Biochemist: The most distinctive residue of this site, on a DUF35 domain-containing protein from a Deltaproteobacteria bacterium, is a tryptophan on a strand. The binder is an antibody Fv.

Target: MTGDRPEGDEPPAPEPVADRYYRGVISRVYYGSDSGTLRSEATGREYRFKFPFVEIVGPIPRVDGLREGMAVGFDLGWTSKGIRVTLIRVYD

Starting design: VH: QVQLVESGGGLVKPGGSLRLSCAASGFTISKAEMSWVRQAPGKGLEWVGRIMNEAGEVTTDYAAPVKGRFTFSRDDSKNTLYLQMSSLKTEDTALYYCTTNDPYNPRAKNGLAYWGQGTLVTVSS VL: DIQMTQSPSSLSASVGDRVTITCRASQSIDLLLNWYQQKPGKAPKFLIYAASRLAGGVPSRFRGSGSGTDFTLTISSLQPEDFATYYCQQVLEFPLTFGQGTKVEIK

The two are predicted to dock like this:
């Protein structure tokens, strides 16, 4: 009774991106200025975002793919205008 | 491997000037938020300031005690950060660390992930 | 400026003990709180970010918790390599202030 086991057949899954982000909800989108706000689920604190200071990761990687009420992941960073959202992760 | 190596510390009299260097390897410093943190002998950590690119421009921010006296700059071709200190005071005596966020974990960007070993600045008459 | 106050300033503990260190911010900082470990003669080591997330390579006996103004670092079973000074840092606004440190010493 000998023989190789079939190779493990799943490629390693990418680490889930959601586990590493702050969680928030898009509260406003201003499509004319490529900007908006989101609210942290942890504390309710609102943060601003603005292209090109924000990177959007997801199916439509632009501000016009965002909608109010959308649940997102996000990161923060400092800009010349204060703390801002630097990355928004849009889930499928 | 991310490495940061500080140099240029030494003894200087009050009112003097000194330039610290931080040679970086394993990442491109122009794509990172670089910071200086100092620690006076036997004391805690104190944030000195940071430098980074923001939308194609270099931005810097300094703690109040050093603003106007310290200037950050970098030479991207040498992957090296500089801290120019002037009008030094005895209270600037400290071990000066160069630090950076994690270039390989974007969600930890607000953390000082990698530190050099520090270079000692002693300001004494 | 946001002031960060750690307590206690120092503590003595034995290997195997559960150790708790607190950090209080002078105003709400959401989850924007980091922890660092510093051993004598060494540079600080990044330990925890976003109040509760372990940095790479940090053992699971370290846990962070809290939000707003009150934060806690817990070491569930103290090991010999954990005797160090621990610093919290707020990262909501400049200047990015540190707490005064908590020295953990062997009993």
């Amino acid at each position: 009774m000998t023989g190789d086991r079939p190779e493990g057949d799943e490629p390693p899954a990418p680490e889930p991106v959601a586990d590493r982000y702050y969680r928030g909800v898009i509260s406003r989108v201003y499509y004319g200025s490529d900007s908006g706000t989101l609210r942290s689920e942890a504390t309710g604190r609102e943060y601003r975002f603005k292209f090109p200071f924000v990177e959007i990761v997801g199916p439509i990687p632009r501000v016009d793919g965002l909608r109010e009420g959308m649940a997102v992941g996000f990161d923060l960073g400092w800009t010349s205008k204060g703390i801002r959202v630097t990355l928004i992760r849009v889930y499928d | 491997q991310v490495q940061l190596v500080e140099s240029g510390g030494g003894l200087v009299k009050p009112g003097g000037s000194l330039r610290l260097s931080c040679a970086a390897s394993g990442f491109t410093i122009s794509k990172a938020e670089m910071s200086w943190v100092r620690q006076a002998p036997g004391k805690g950590l104190e944030w000195v300031g940071r430098i980074m690119n923001e939308a194609g421009e270099v931005t810097t921010d300094y703690a109040a005690p050093v603003k106007g006296r310290f200037t950050f700059s970098r030479d991207d071709s040498k992957n090296t950060l500089y801290l120019q200190m002037s009008s030094l005071k005895t209270e600037d005596t400290a071990l000066y660390y160069c630090t950076t966020n994690d270039p390989y974990n974007p969600r930890a960007k607000n953390g000082l992930a990698y530190w050099g070993q520090g270079t000692l600045v002693t300001v004494s008459s | 400026d946001i002031q960060m106050t750690q307590s206690p300033s120092s503590l003595s503990a034995s290997v195997g003990d559960r150790v708790t260190i607190t950090c209080r911010a002078s105003q709400s900082i959401d989850l924007l709180l980091n922890w660092y470990q510093q051993k004598p003669g060494k540079a600080p080591k990044f330990l925890i970010y976003a109040a509760s997330r372990l940095a790479g390579g940090v053992p699971s006996r370290f846990r962070g918790s809290g939000s707003g103004t009150d934060f806690t670092l817990t070491i569930s079973s103290l090991q010999p390599e954990d005797f160090a000074t621990y610093y919290c840092q707020q990262v909501l606004e400049f200047p990015l202030t540190f707490g005064q440190g908590t020295k953990v010493e062997i009993k």

Structural biologist: That is Trp78, touched by both CDR3 loops. All structures and outcomes here are computed, not measured. Numbering runs sequentially along each chain. I call binder residues heavy or light; the rest are the target's.

Biochemist: Neither heavy Pro103 in CDR-H3 nor light Ile29 in CDR-L1 steadily touches the target. True or false: heavy P103R + light I29V weakens predicted binding.

Structural biologist: False, it becomes much stronger, and both mutations enter the running best. Neither new residue makes steady contact, but the pose shifts: heavy Pro106 meets Tyr21, heavy Lys109 meets Asp75, and heavy Arg107 forms a salt bridge with Glu15, while light Ala50 leaves Tyr22. Loop reshaping may be responsible, though neither mutation can be credited alone.

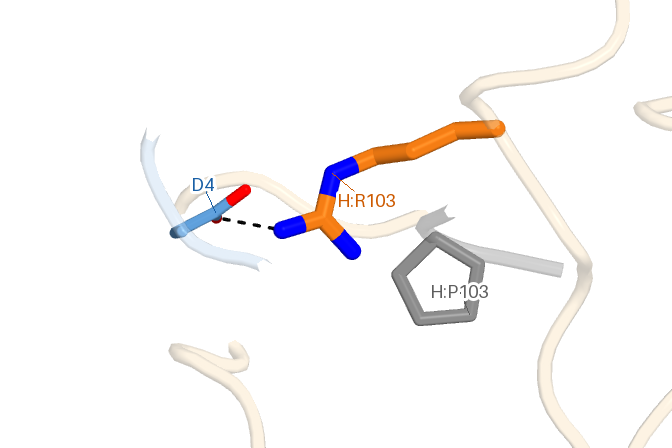
Heavy P103R near Asp4, with the old binder laid onto the new pose, the old side chain gray, the new one orange and target residues blue. Each close-up shows one of several predicted models, with close polar atoms joined by dashes; the text follows the consensus of the predictions, so the two can differ.

Biochemist: Light Leu31 packs against Tyr22 and Ala42. Is L31Y predicted to bind more strongly or more weakly?

Structural biologist: Far more weakly. The tyrosine keeps Tyr22 but trades Ala42 for Phe74 and Leu76. Its bulk probably displaces the binder, and heavy Lys109 loses its salt bridge with Asp75.

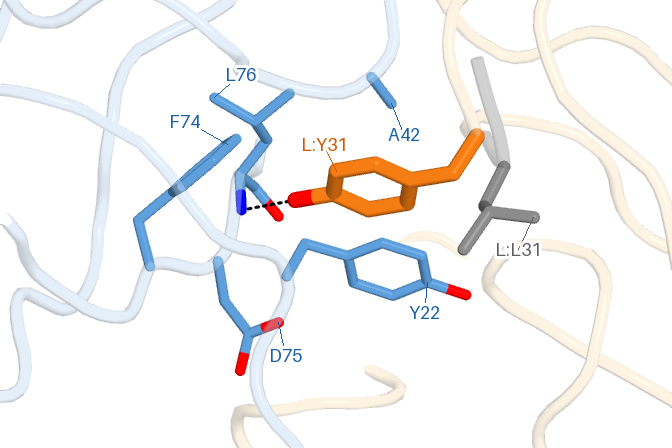
Light L31Y with Tyr22, Ala42, Phe74 and Leu76.

Biochemist: Heavy Asn110 in CDR-H3 grazes Tyr22, Leu76 and Trp78. Does N110I weaken the modelled interaction?

Structural biologist: Yes, it does. Isoleucine packs against Gly77 and Trp78, but the pose moves, and heavy Pro106 and Lys109 lose their partners. Branching next to the backbone may fit poorly here.

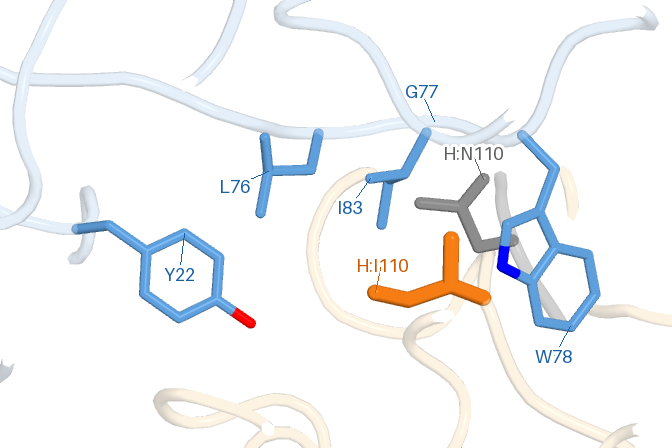
Heavy N110I with Leu76, Gly77 and Trp78.

Biochemist: Heavy Tyr104, in the same loop, rests on Thr2. Does Y104L make a better or a worse binder in the prediction?

Structural biologist: A much worse one. Leucine only brushes Arg20, and the pose shifts. The ring may be needed to reach the target's N-terminal stretch.

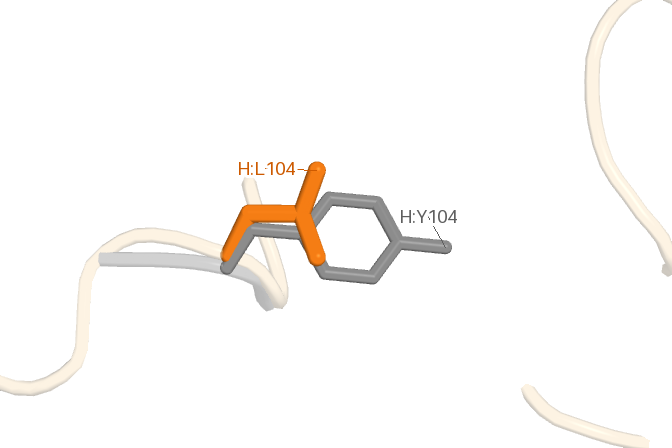
Heavy Y104L, with the old binder laid onto the new pose and no target residue close enough to draw.

Biochemist: Light Asp30 hydrogen-bonds to Ser40, Thr43 and Tyr47 and lies against Arg45. I wonder whether D30F makes a weaker predicted binder.

Structural biologist: Yes, far weaker, with no reliable placement on the target. A carboxylate suits those hydroxyls and the nearby positive charge, and phenylalanine presumably cannot replace it.

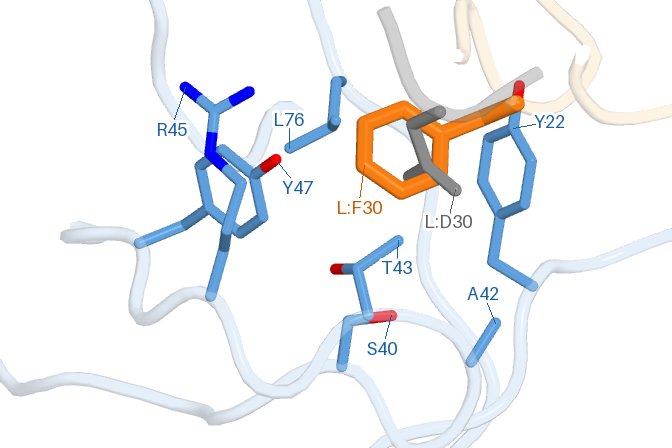
Light D30F with Ser40, Thr43, Arg45 and Tyr47.

Biochemist: Heavy Phe27 in CDR-H1 has no steady contact, while light Leu92 in CDR-L3 packs against Arg45, Tyr47 and Ile83. True or false: heavy F27Y + light L92R weakens predicted binding.

Structural biologist: True, severely, and the binding arrangement becomes uncertain. An arginine beside Arg45 could be repelled, but the two mutations cannot be separated.

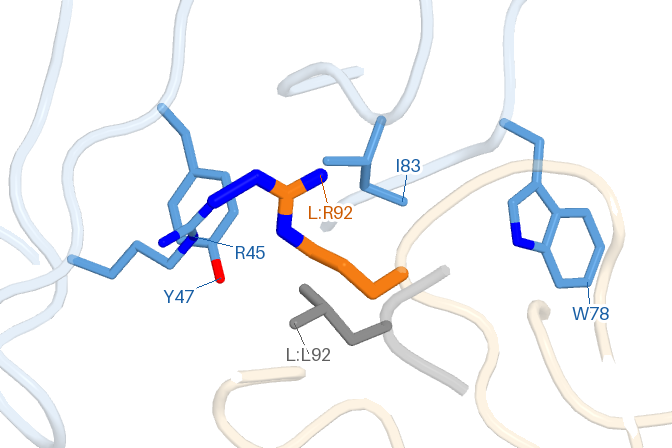
Light L92R with Arg45, Tyr47 and Ile83.

Biochemist: Heavy Gly26 in CDR-H1 just brushes Asp4. Stronger or weaker predicted binding for G26S?

Structural biologist: Weaker. Serine grazes Pro6, the pose shifts, and light Leu92 loses Ile83. Such slight contacts explain little; perhaps the loop needs glycine's backbone freedom.

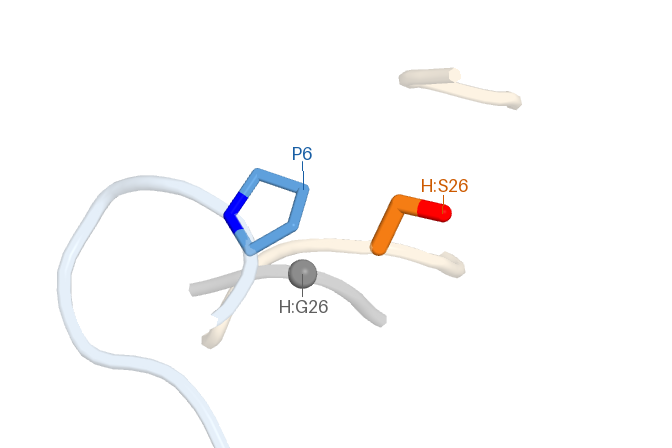
Heavy G26S with Pro6.

Biochemist: Heavy Pro106 sits against Arg20 and Tyr21, and light Ser28 lightly touches Thr43. Does heavy P106E + light S28H weaken the computed interaction?

Structural biologist: Yes, greatly, leaving no dependable pose. Losing proline might loosen CDR-H3, although the histidine could equally be responsible.

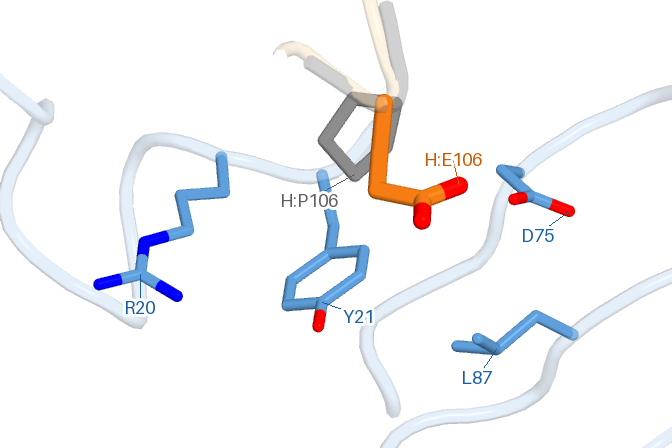
Heavy P106E with Arg20 and Tyr21, the variant laid onto the earlier design's pose.

Biochemist: Back to heavy Tyr104, which rests on Thr2. Is Y104I expected to be a better or a worse binder?

Structural biologist: Much worse. Isoleucine finds no steady contact. With leucine also losing, hydrophobicity alone seems insufficient; the ring or its hydroxyl probably matters.

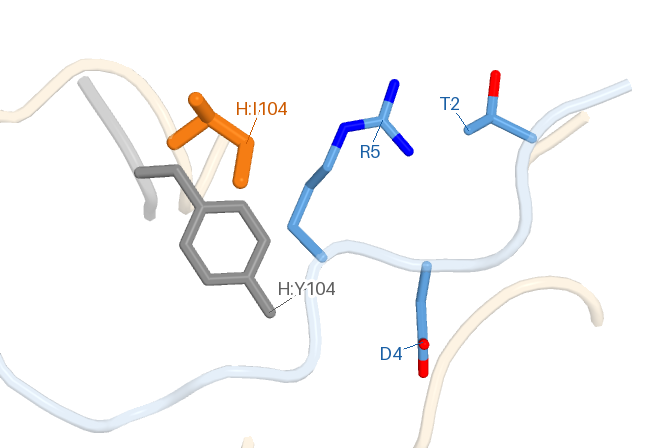
Heavy Y104I with Thr2, Asp4 and Arg5.

Biochemist: Its neighbor, heavy Asn105, has no steady partner. Tell me whether N105I makes a weaker predicted binder.

Structural biologist: Not weaker; stronger, in fact, so it joins the running best. Isoleucine only skims Arg5. Light Ala50 regains Tyr22, while heavy Lys109 packs less against Asp75. The contacts don't clearly explain the gain.

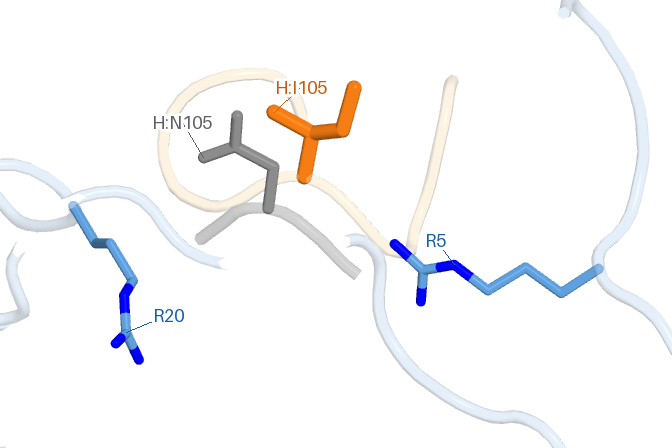
Heavy N105I with Arg5 and Arg20.

Biochemist: Light Asp30 still hydrogen-bonds to Ser40, Thr43 and Tyr47. True or false: D30V weakens predicted binding.

Structural biologist: True, by a wide margin, and no convincing pose emerges. Small and large nonpolar replacements both lose, which points to the missing hydrogen bonds and charge more than to size.

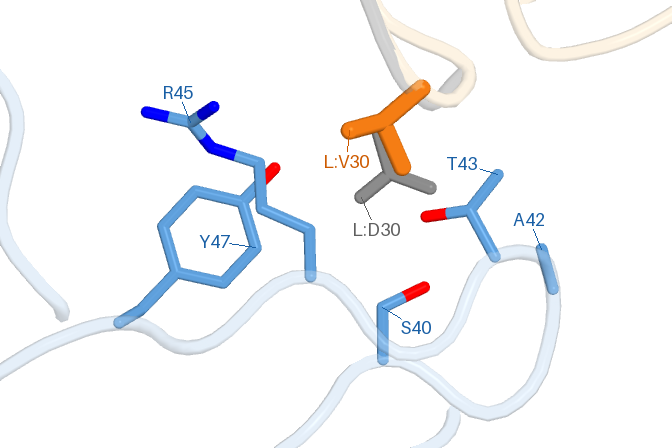
Light D30V with Ser40, Thr43, Arg45 and Tyr47, the variant laid onto the earlier design's pose.

Biochemist: Light Leu31 lies on Tyr22 and Ala42, and light Phe94 in CDR-L3 on Trp78. Stronger or weaker for L31N + F94N in the prediction?

Structural biologist: Much weaker, with no trustworthy placement. Two nonpolar contacts are given to small polar amides, which probably cover these surfaces poorly. Either mutation, or both, could be the cause.

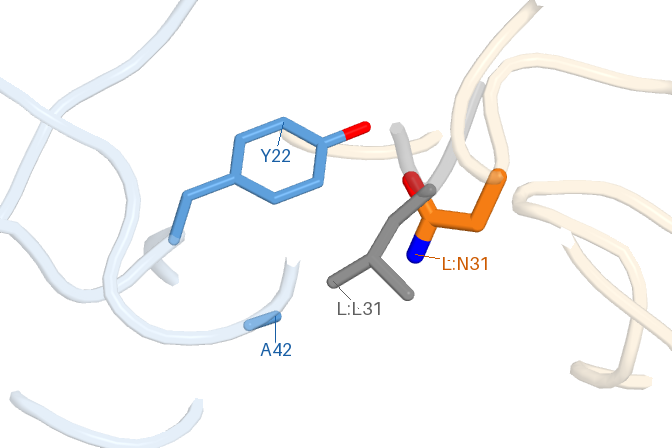
Light L31N with Tyr22 and Ala42.

Biochemist: Heavy Asn110 now grazes Leu76, Gly77 and Trp78. Does N110L weaken the modelled interaction?

Structural biologist: No, it tightens, and the mutation is carried into the running best. Leucine packs against all those residues. Light Val91 gains packing and a backbone hydrogen bond with Trp78, though heavy Pro106 leaves Arg20. Branching one carbon farther out than isoleucine, leucine apparently fills the space without moving the binder.

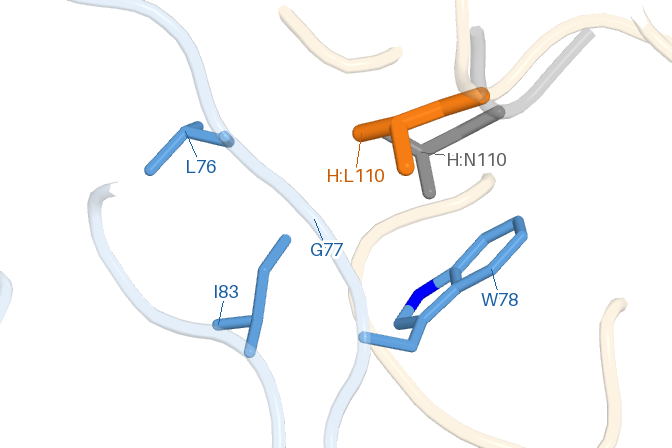
Heavy N110L with Leu76, Gly77 and Trp78.

Biochemist: Heavy Arg107 in CDR-H3 lies along Arg20, Tyr21 and Tyr22. It hydrogen-bonds to the backbone of Asp19 and Arg20, and through its own backbone to Asp75. Better or worse predicted binder with R107N?

Structural biologist: Worse. Asparagine bonds to Asp75 and the backbone of Tyr21 and Tyr22, but seems too short to reach Asp19 and Arg20. The pose shifts, light Val91 loses Trp78, and light Arg53 leaves Glu15 and comes close to the like-charged Arg20.

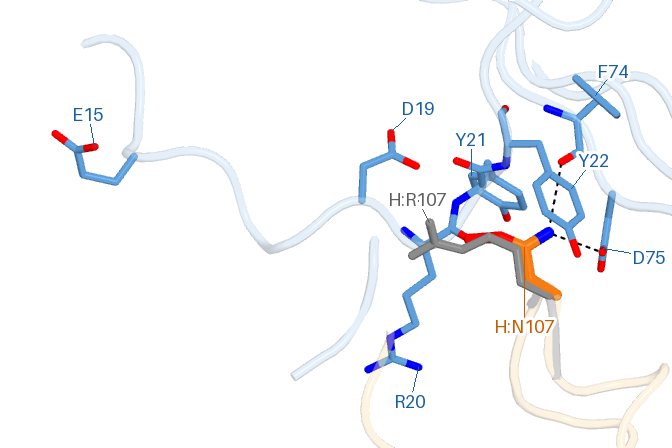
Heavy R107N with Asp19, Arg20, Tyr21, Tyr22 and Asp75.

Biochemist: Heavy Leu110 covers Leu76, Gly77 and Trp78, and light Arg53 in CDR-L2 forms a salt bridge with Glu15. I wonder whether heavy L110Y + light R53G makes a weaker predicted binder.

Structural biologist: Yes, far weaker. Tyrosine packs against Gly77 and Trp78 and bonds to the Trp78 backbone, but loses Leu76, while glycine gives up the salt bridge. The pose moves too. Added bulk and lost charge could each contribute.

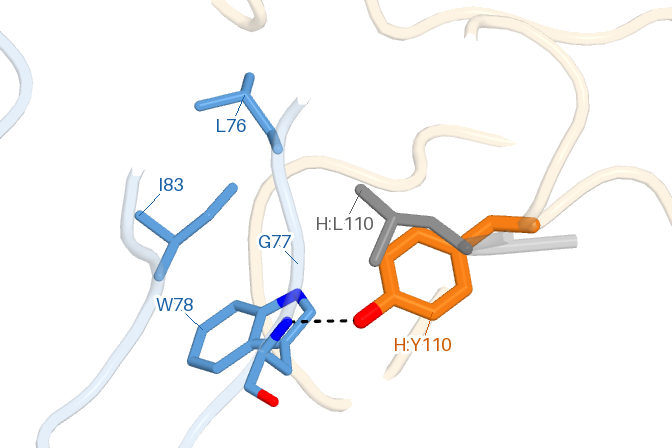
Heavy L110Y with Leu76, Gly77 and Trp78.

Biochemist: Take heavy Leu110 alone, on that same stretch of strand. True or false: L110F weakens predicted binding.

Structural biologist: True. Phenylalanine keeps those contacts and adds Ile83, but the binder shifts. Heavy Arg107 loses hydrogen bonds to Arg20 and Asp75, and heavy Glu54 its packing against Ser80. The ring is probably too large.

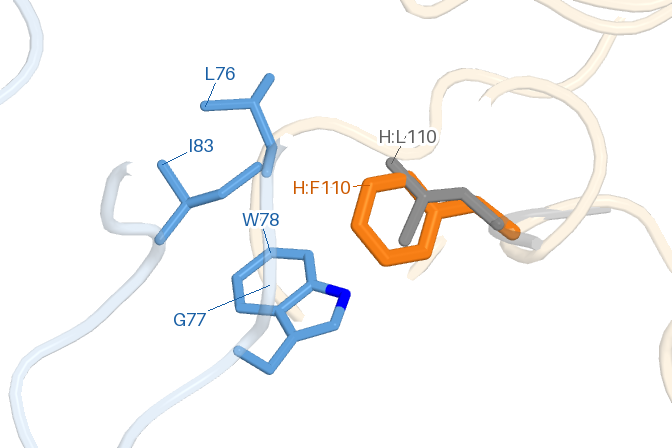
Heavy L110F with Leu76, Gly77, Trp78 and Ile83, the old binder laid onto the new pose.

Biochemist: Which design is best overall?

Structural biologist: The one with heavy P103R + N105I + N110L and light I29V. It is predicted to bind far better than the start, with a confidently modelled interface.

Final design: VH: QVQLVESGGGLVKPGGSLRLSCAASGFTISKAEMSWVRQAPGKGLEWVGRIMNEAGEVTTDYAAPVKGRFTFSRDDSKNTLYLQMSSLKTEDTALYYCTTNDRYIPRAKLGLAYWGQGTLVTVSS VL: DIQMTQSPSSLSASVGDRVTITCRASQSVDLLLNWYQQKPGKAPKFLIYAASRLAGGVPSRFRGSGSGTDFTLTISSLQPEDFATYYCQQVLEFPLTFGQGTKVEIK

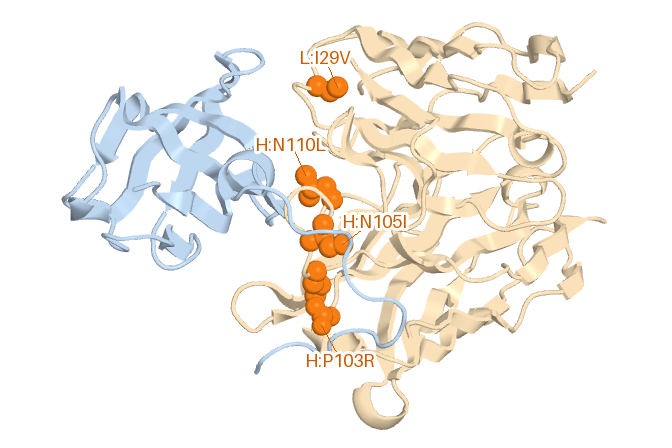
The whole final complex, with the target pale blue, the binder pale orange and side chains that differ from the start as orange spheres.

Biochemist: What does this target want from a binder?

Structural biologist: The predictions favor a close-fitting, largely nonpolar cover over Leu76, Gly77 and Trp78. Leucine at heavy 110 suits it best among the residues tried, with light Val91, Phe94 and Leu96 also against the tryptophan. Light Leu31 and Leu32 cover Tyr22, and light Leu92 meets Arg45 and Ile83.

Around that core they favor aspartate at light 30 for Ser40, Thr43 and Tyr47, arginine at heavy 107 for the Asp19 and Arg20 backbone, and tyrosine at heavy 104 for the N-terminal stretch. Positive charges at light 53 and heavy 109 pair with Glu15 and Asp75, though neither is tested alone. With little direct contact, isoleucine is favored at heavy 105, as are heavy Arg103 and light Val29 as a pair.

They disfavor nonpolar residues at light 30, tyrosine at light 31, leucine or isoleucine at heavy 104, asparagine at heavy 107, serine at heavy 26, and isoleucine or phenylalanine at heavy 110. A new local contact is no gain if it pulls the rest of the interface out of place.